The target is a cupin domain-containing protein from Pseudomonadota.

Target sequence: MFSQYDPKKVEWRRVTDPSCTAFHVEFDYSLLGYDLPSQRLDMMLRYVNQGHCRRHRHRASTMTLVLEGEQHLDEFQPGGTTKRIVRKAGDYAIAPVDALPHDEWGGENGGTVIYSLHAPDGIIFEYFNEDMTETWTTSIEEFVASWEKGSVYGWQPEAAGRRNVRAGPRPVTGGARNSPGPVRPG

Starting binder: MTKKEKQKLLFKERSKAYEELERKGETEENKKELFRKIVEAVAKYMPEKADIYESAFKLAFRR

This is the structural model for those sequences.
């Protein structure tokens, strides 16, 4: 018996962010499940129309499973270089908390991934403005609250009509951050 | 059992599987066992999403 998931049965929500001028922000996401007491959340991302996620880092430890197509990352290294990572359907990775910042998209043909997140302090993502001088965070609780209200992921309306997650500044912790582990092909 | 209670049990089983991986190390065999336990827990507690996780597992570990 052949079992395949049906993307038409997934509740997708489309995110865009016209305020981002560095690249086109557009993707679908879906909440699969969560548990607030343990600060764990599973979600899907589907890359569409050659759109990107907003530049961010995963504050949560993350298991990634590529279900369809490709996941492309440009990971910003200490010292200012960028490491290109490409994961294809069937690839997976397990990364510890506090990954390096990255740009994320599905390449030419798109892709779909599952993220399994664990955020001991409750913070899953940290977003950056274009020159990376300011950051905002999103917690699991905020992510779930947005989903349950029928709102688009992490969006809090602002007076200027902008659609961005804003969790306020994070105190500086000092020193270099942990680098994520290498991508591991399946 | 309510959906909320099922979700709590699912993530409890998943947390245990992750802790086991951390204790045993991230060998290919141990990662496959982690993913198998996750798929089994989803099928048990959240069967309506099982096809998603089963599809990912089969792609990752079919060889």
């Amino acid at each position: 018996m052949f079992s395949q998931y049906d993307p038409k049965k997934v509740e997708w929500r489309r995110v865009t962010d016209p305020s981002c001028t560095a690249f086109h922000v557009e993707f679908d996401y879906s909440l699969l499940g969560y548990d607030l007491p343990s600060q764990r959340l599973d979600m899907m991302l589907r890359y569409v129309n050659q759109g990107h996620c907003r530049r961010h880092r995963h504050r949560a430890s993350t298991m990634t499973l590529v279900l369809e197509g490709e996941q492309h990352l440009d990971e910003f290294q200490p010292g200012g270089t960028t490491k290109r990572i490409v994961r294809k359907a069937g690839d997976y990775a397990i990364a510890p908390v506090d990954a390096l910042p990255h740009d994320e998209w599905g390449g030419e043909n798109g892709g779909t991934v599952i993220y399994s997140l664990h955020a001991p302090d409750g913070i899953i993502f940290e977003y950056f403005n274009e020159d990376m001088t300011e950051t905002w965070t999103t917690s699991i609780e905020e992510f779930v609250a947005s989903w349950e209200k029928g709102s688009v992921y992490g969006w809090q309306p602002e007076a200027a009509g902008r659609r961005n997650v804003r969790a306020g500044p994070r105190p500086v912790t000092g020193g270099a951050r942990n680098s994520p582990g290498p991508v591991r092909p399946g | 059992m309510t959906k909320k209670e099922k979700q709590k049990l699912l993530f409890k089983e998943r947390s245990k599987a992750y802790e086991e991986l951390e204790r045993k190390g991230e060998t290919e065999e141990n990662k496959k066992e982690l993913f198998r336990k996750i798929v089994e827990a989803v099928a048990k507690y959240m069967p309506e999403k099982a096809d998603i996780y089963e599809s990912a597992f089969k792609l990752a570990f079919r060889r």

Every structure and binding outcome here is computed, not measured.

The first step applies Phe11→His/Phe35→Arg/Lys58→Leu to the starting binder, the current lead. Phe11 lies against target Gly33, Tyr34, Asp35, Arg40 and Asp42, Phe35 covers target Met63, Leu65 and Tyr92, and Lys58 has no stable partner. The predicted change in binding is a large decrease. The variant cannot be placed reliably, perhaps because both phenyl rings are gone.

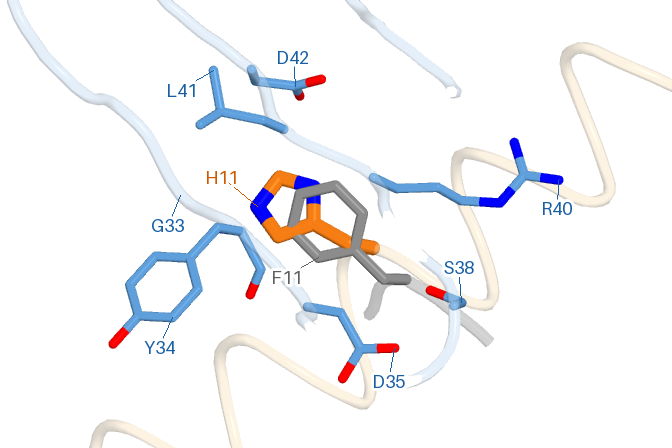
Phe11→His beside target Tyr34, Arg40 and Asp42, with the old side chain gray, the new one orange and the target blue. Each close-up shows one of several predicted models, with close polar atoms joined by dashes; the discussion ignores those that don't recur across predictions.

In Lys49→Pro/Ile52→Leu/Arg63→Gln, Lys49 starts on target Leu32, Ile52 on target Tyr5, Met44 and Ile114, and Arg63 is free. By the model's reckoning, the variant binds much more weakly than the current lead. Pro49 loses its contact, while Leu52 trades target Ile114 for Val10 and Leu32. Altered packing or a proline in helix 3 may be responsible.

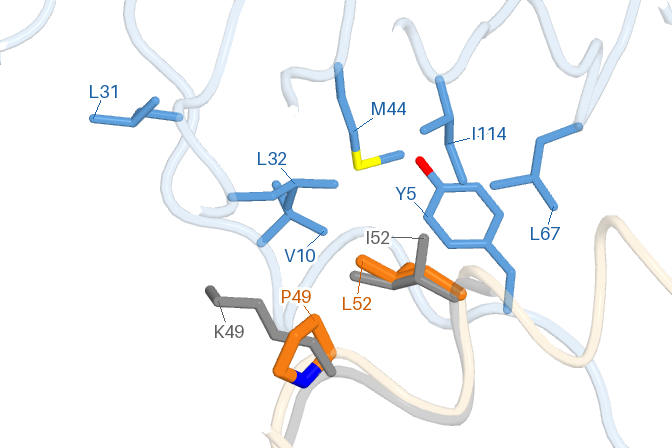
Ile52→Leu and Lys49→Pro near target Tyr5, Leu32 and Met44.

Phe11→Tyr/Asp51→Trp/Glu54→Gln changes the ring beside target Tyr34, an aspartate on target Tyr5 and an unengaged glutamate. Relative to the current lead, predicted binding deteriorates. Tyr11 hydrogen-bonds to the backbone of target Gly33, Trp51 spreads onto target Asp6, Lys9 and Val10, and Gln54 reaches target Phe2. Binder Ile52 leaves target Tyr5, which might offset these gains.

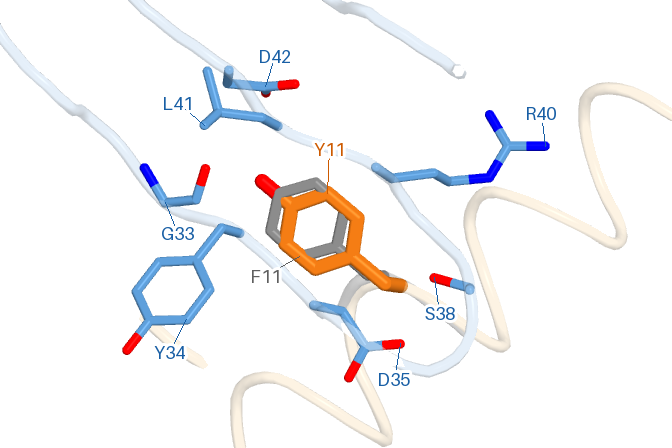
Phe11→Tyr beside target Gly33 and Tyr34.

Phe35→Leu/Asp51→Glu/Ala60→Phe alters two neighbors of target Tyr92 and the aspartate on target Tyr5. The computed effect on binding is a steep drop. Glu51 forms a salt bridge with target Lys9, but the smaller Leu35 misses target Met63. Phe60 stays on target Tyr92 while binder Glu28 and Phe61 leave it, suggesting a disturbed fit.

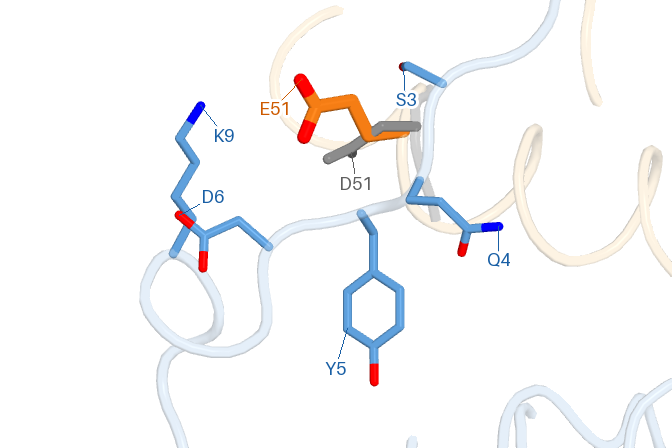
Asp51→Glu near target Tyr5 and Lys9.

Arg14→Trp/Phe35→Trp/Lys49→Trp involves all three helices. Arg14 makes a salt bridge with target Asp42 and a hydrogen bond to target Ser116; the others lie by target Met63 and Leu32, respectively. The model rates this a far weaker binder than the current lead. Each tryptophan touches the target, but Trp35 misses Met63, so a larger ring may fit poorly there.

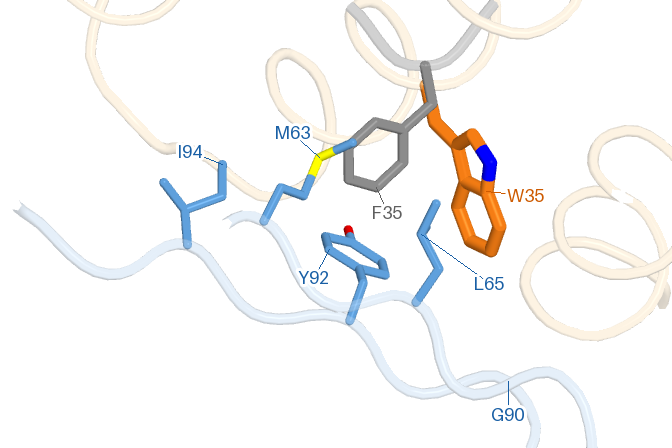
Phe35→Trp among target Met63, Leu65 and Tyr92.

Glu28→Met replaces a helix 2 residue that hydrogen-bonds to target Tyr92. Against the current lead, modelled binding deteriorates sharply. Methionine still touches the tyrosine, but its nonpolar side chain probably cannot stand in for a carboxylate.

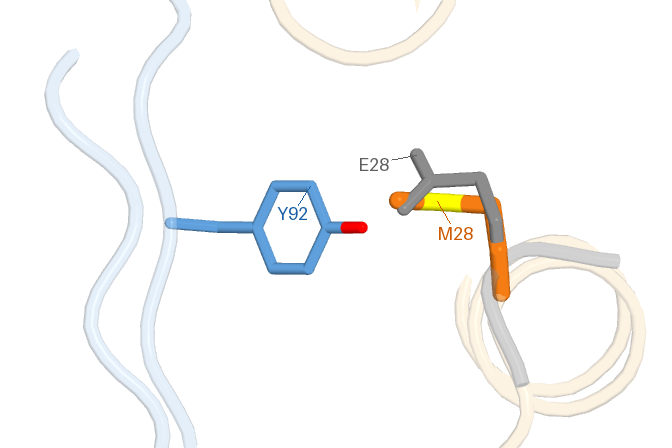
Glu28→Met beside target Tyr92.

In Leu21→Trp/Lys31→Val/Met46→Trp, Leu21 grazes target Ile94, Lys31 rests on target Tyr92 and Ile94, and Met46 brushes target Leu32. The predicted change in binding is negligible, and the starting design remains the current lead. Both tryptophans make fuller contact and Val31 keeps its partners. Binder Glu28 loses its hydrogen bond, a loss the added packing may balance.

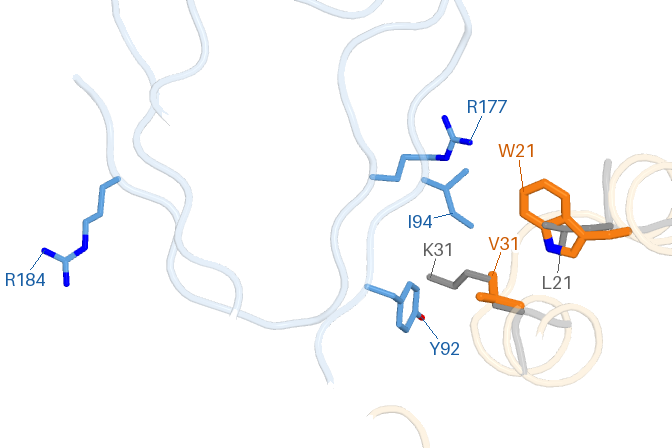
Lys31→Val and Leu21→Trp near target Tyr92 and Ile94.

Glu54→Asp/Phe61→Glu/Arg63→Gln changes the binder's C-terminal stretch; of the three, only Phe61 has a stable partner, target Tyr92. By the model's reckoning, this variant is a stronger binder, and it becomes the current lead. Glu61 makes no lasting contact, while Gln63 hydrogen-bonds to the backbone of target Ala89 and touches Gly90. Binder Asp54, Ala43 and Ala50 meet target Phe2. Either patch could contribute, though Gln63 also appeared in the unfavorable second step.

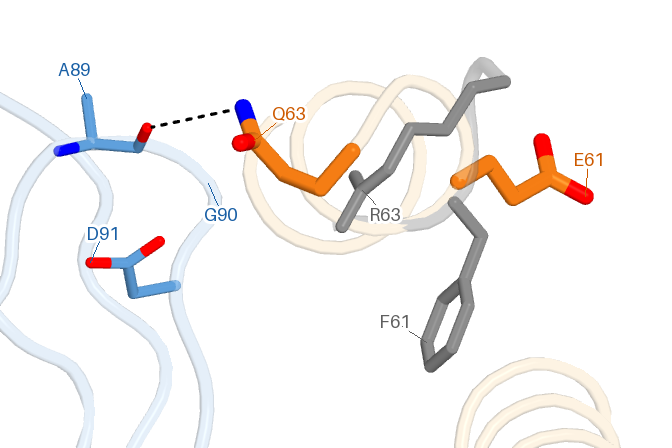
Arg63→Gln and Phe61→Glu near target Ala89 and Gly90, with the old binder laid onto the new pose.

Ile38→Phe/Ala56→Val/Leu59→Tyr enlarges residues touching target Met63, Leu65 and Leu67, respectively. Relative to the current lead, expected binding falls steeply. No reliable arrangement emerges, possibly because the combined bulk crowds this hydrophobic strand.

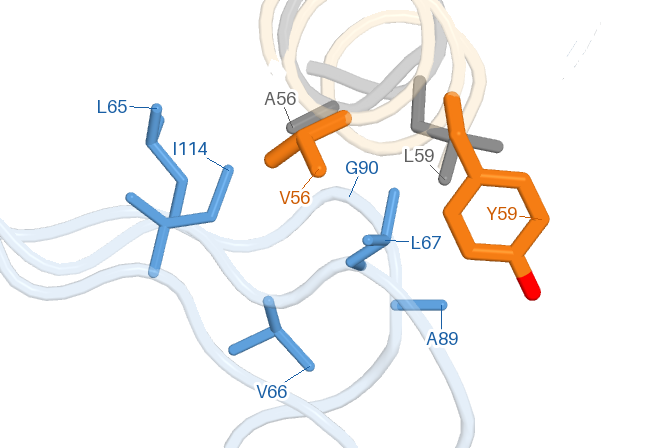
Leu59→Tyr and Ala56→Val near target Leu65 and Leu67, with the variant laid onto the earlier pose.

Arg14→Ile removes helix 1's polar links to target Asp42 and Ser116. The predicted change in binding is an increase, making this the current lead. Ile14 rests against target Arg40. A compact, uncharged side chain may suit that positive neighbor, and the salt bridge appears dispensable.

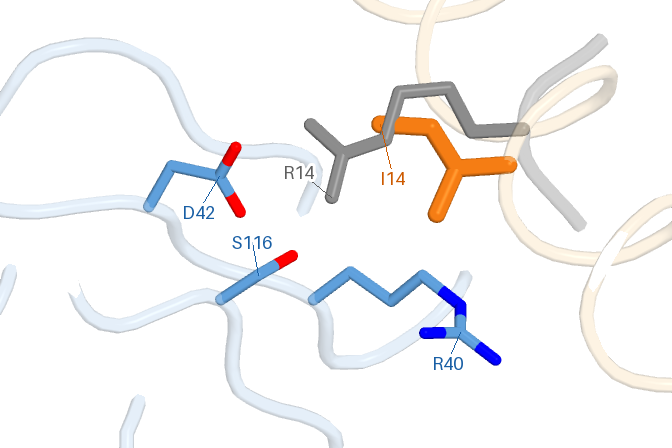
Arg14→Ile among target Arg40, Asp42 and Ser116.

In Lys31→Arg/Leu34→Tyr/Ser55→Leu, Lys31 touches target Ile94, Leu34 touches target Met63, and Ser55 hydrogen-bonds to the backbone of target Tyr5. The model finds the variant about as good a binder as the current lead, which stays. Tyr34 adds target Ile94 and Leu55 adds target Leu67, but losing the hydrogen bond and contacts with target Phe2 may cancel the benefit.

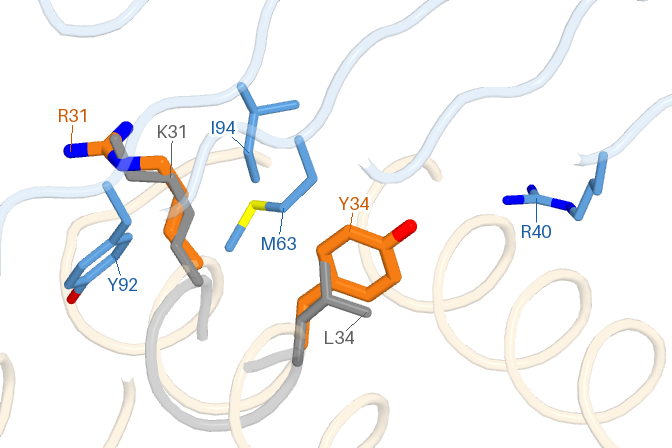
Lys31→Arg and Leu34→Tyr near target Met63 and Ile94.

Leu34→Pro/Phe35→Tyr/Tyr53→Phe changes two residues on target Met63, plus a tyrosine that touches target Leu32 and Ile114 and hydrogen-bonds to Asp42. Compared with the current lead, computed binding deteriorates greatly. The binder sits differently, with Pro34 disengaged, Tyr35 only skimming the surface and Phe53 on target Leu65 and Ile114. Proline may distort helix 2, and phenylalanine lacks the hydroxyl for the former bond.

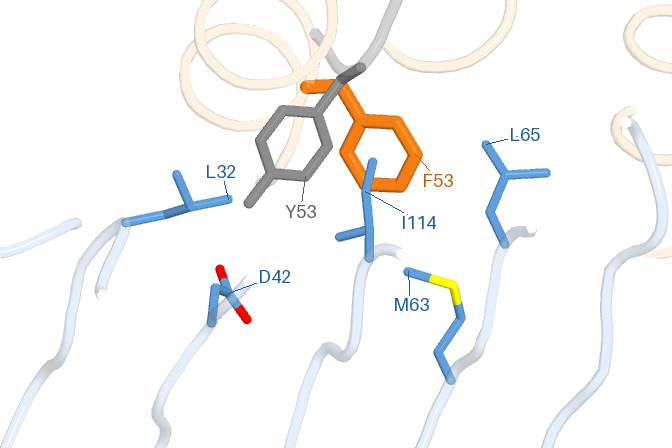
Tyr53→Phe among target Asp42, Leu65 and Ile114.

Phe11→Gln/Ala43→Ser/Tyr53→Leu replaces two rings bordering target Asp42 and an alanine on target Phe2. The modelled effect on binding is a large loss. No dependable complex is found, plausibly for want of aromatic packing.

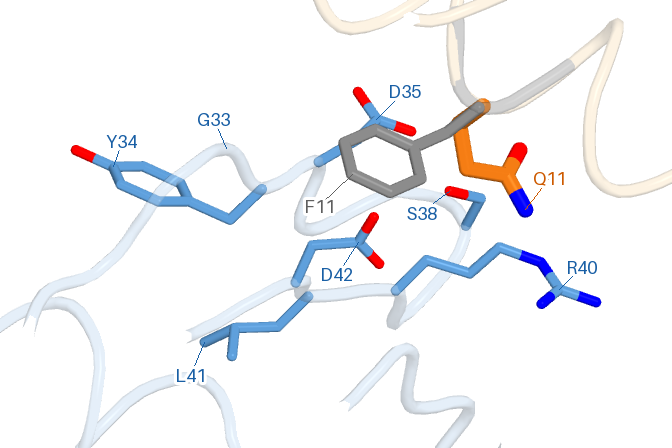
Phe11→Gln near target Tyr34 and Asp42, with the variant laid onto the earlier pose.

Lys31→Tyr/Lys32→Met/Ala50→Val alters residues on target Ile94, Tyr92 and Phe2, respectively. In the model's estimate, the variant binds about as well as the current lead, and it is not kept. Those contacts survive and Tyr31 adds target Met63 and Tyr92, while binder Leu34 leaves Met63. Packing seems mainly to be redistributed.

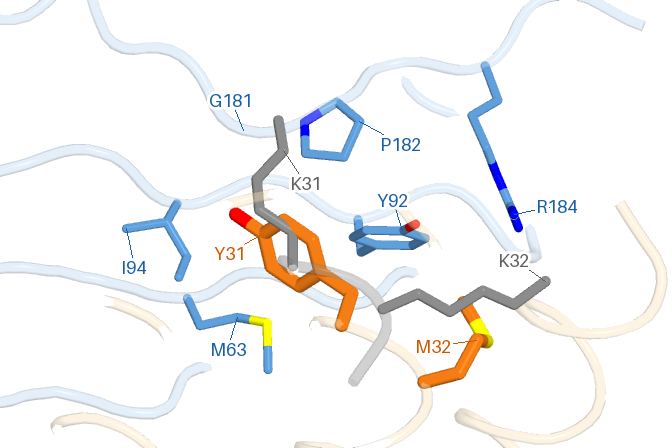
Lys31→Tyr and Lys32→Met near target Met63, Tyr92 and Ile94.

Ala56→Val alone enlarges a helix 3 residue in light contact with target Leu65, Leu67 and Ile114. Predicted binding persists essentially unchanged, so the current lead stands. Val56 fits against target Leu65, Val66 and Leu67. This tolerance suggests that the earlier loss with Ile38→Phe/Ala56→Val/Leu59→Tyr came from the other mutations or the combination.

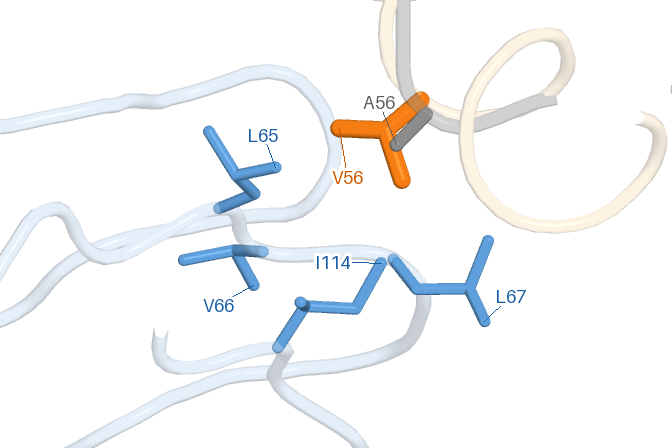
Ala56→Val beside target Leu65, Val66 and Leu67.

The best design carries Arg14→Ile/Glu54→Asp/Phe61→Glu/Arg63→Gln and is predicted to bind far better than the start, with a confidently modelled interface.

Final binder: MTKKEKQKLLFKEISKAYEELERKGETEENKKELFRKIVEAVAKYMPEKADIYDSAFKLAERQ

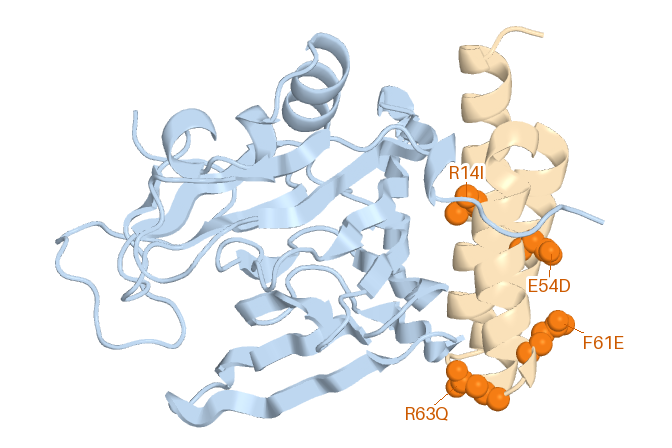
The final complex, with the target pale blue, the binder pale orange and the mutated side chains as orange spheres.

The predictions favor a binder that covers the target's strands with well-fitted nonpolar side chains: Phe11 by target Tyr34 and Arg40, Phe35 on target Met63, Leu65 and Tyr92, and Ile52 on target Met44 and Ile114, with Tyr53 hydrogen-bonding to target Asp42. Support for these comes from combined mutations. Single mutations favor isoleucine over arginine at binder position 14 and glutamate over methionine at 28, while the polar Asp54, Glu61 and Gln63 are favored as a set.

Binder position 31 accepts varied side chains, and 56 accepts valine. The predictions argue against replacing Phe11, Phe35 or Tyr53, putting proline in the helices, or enlarging several residues at once along the target strand from Met63 to Leu67.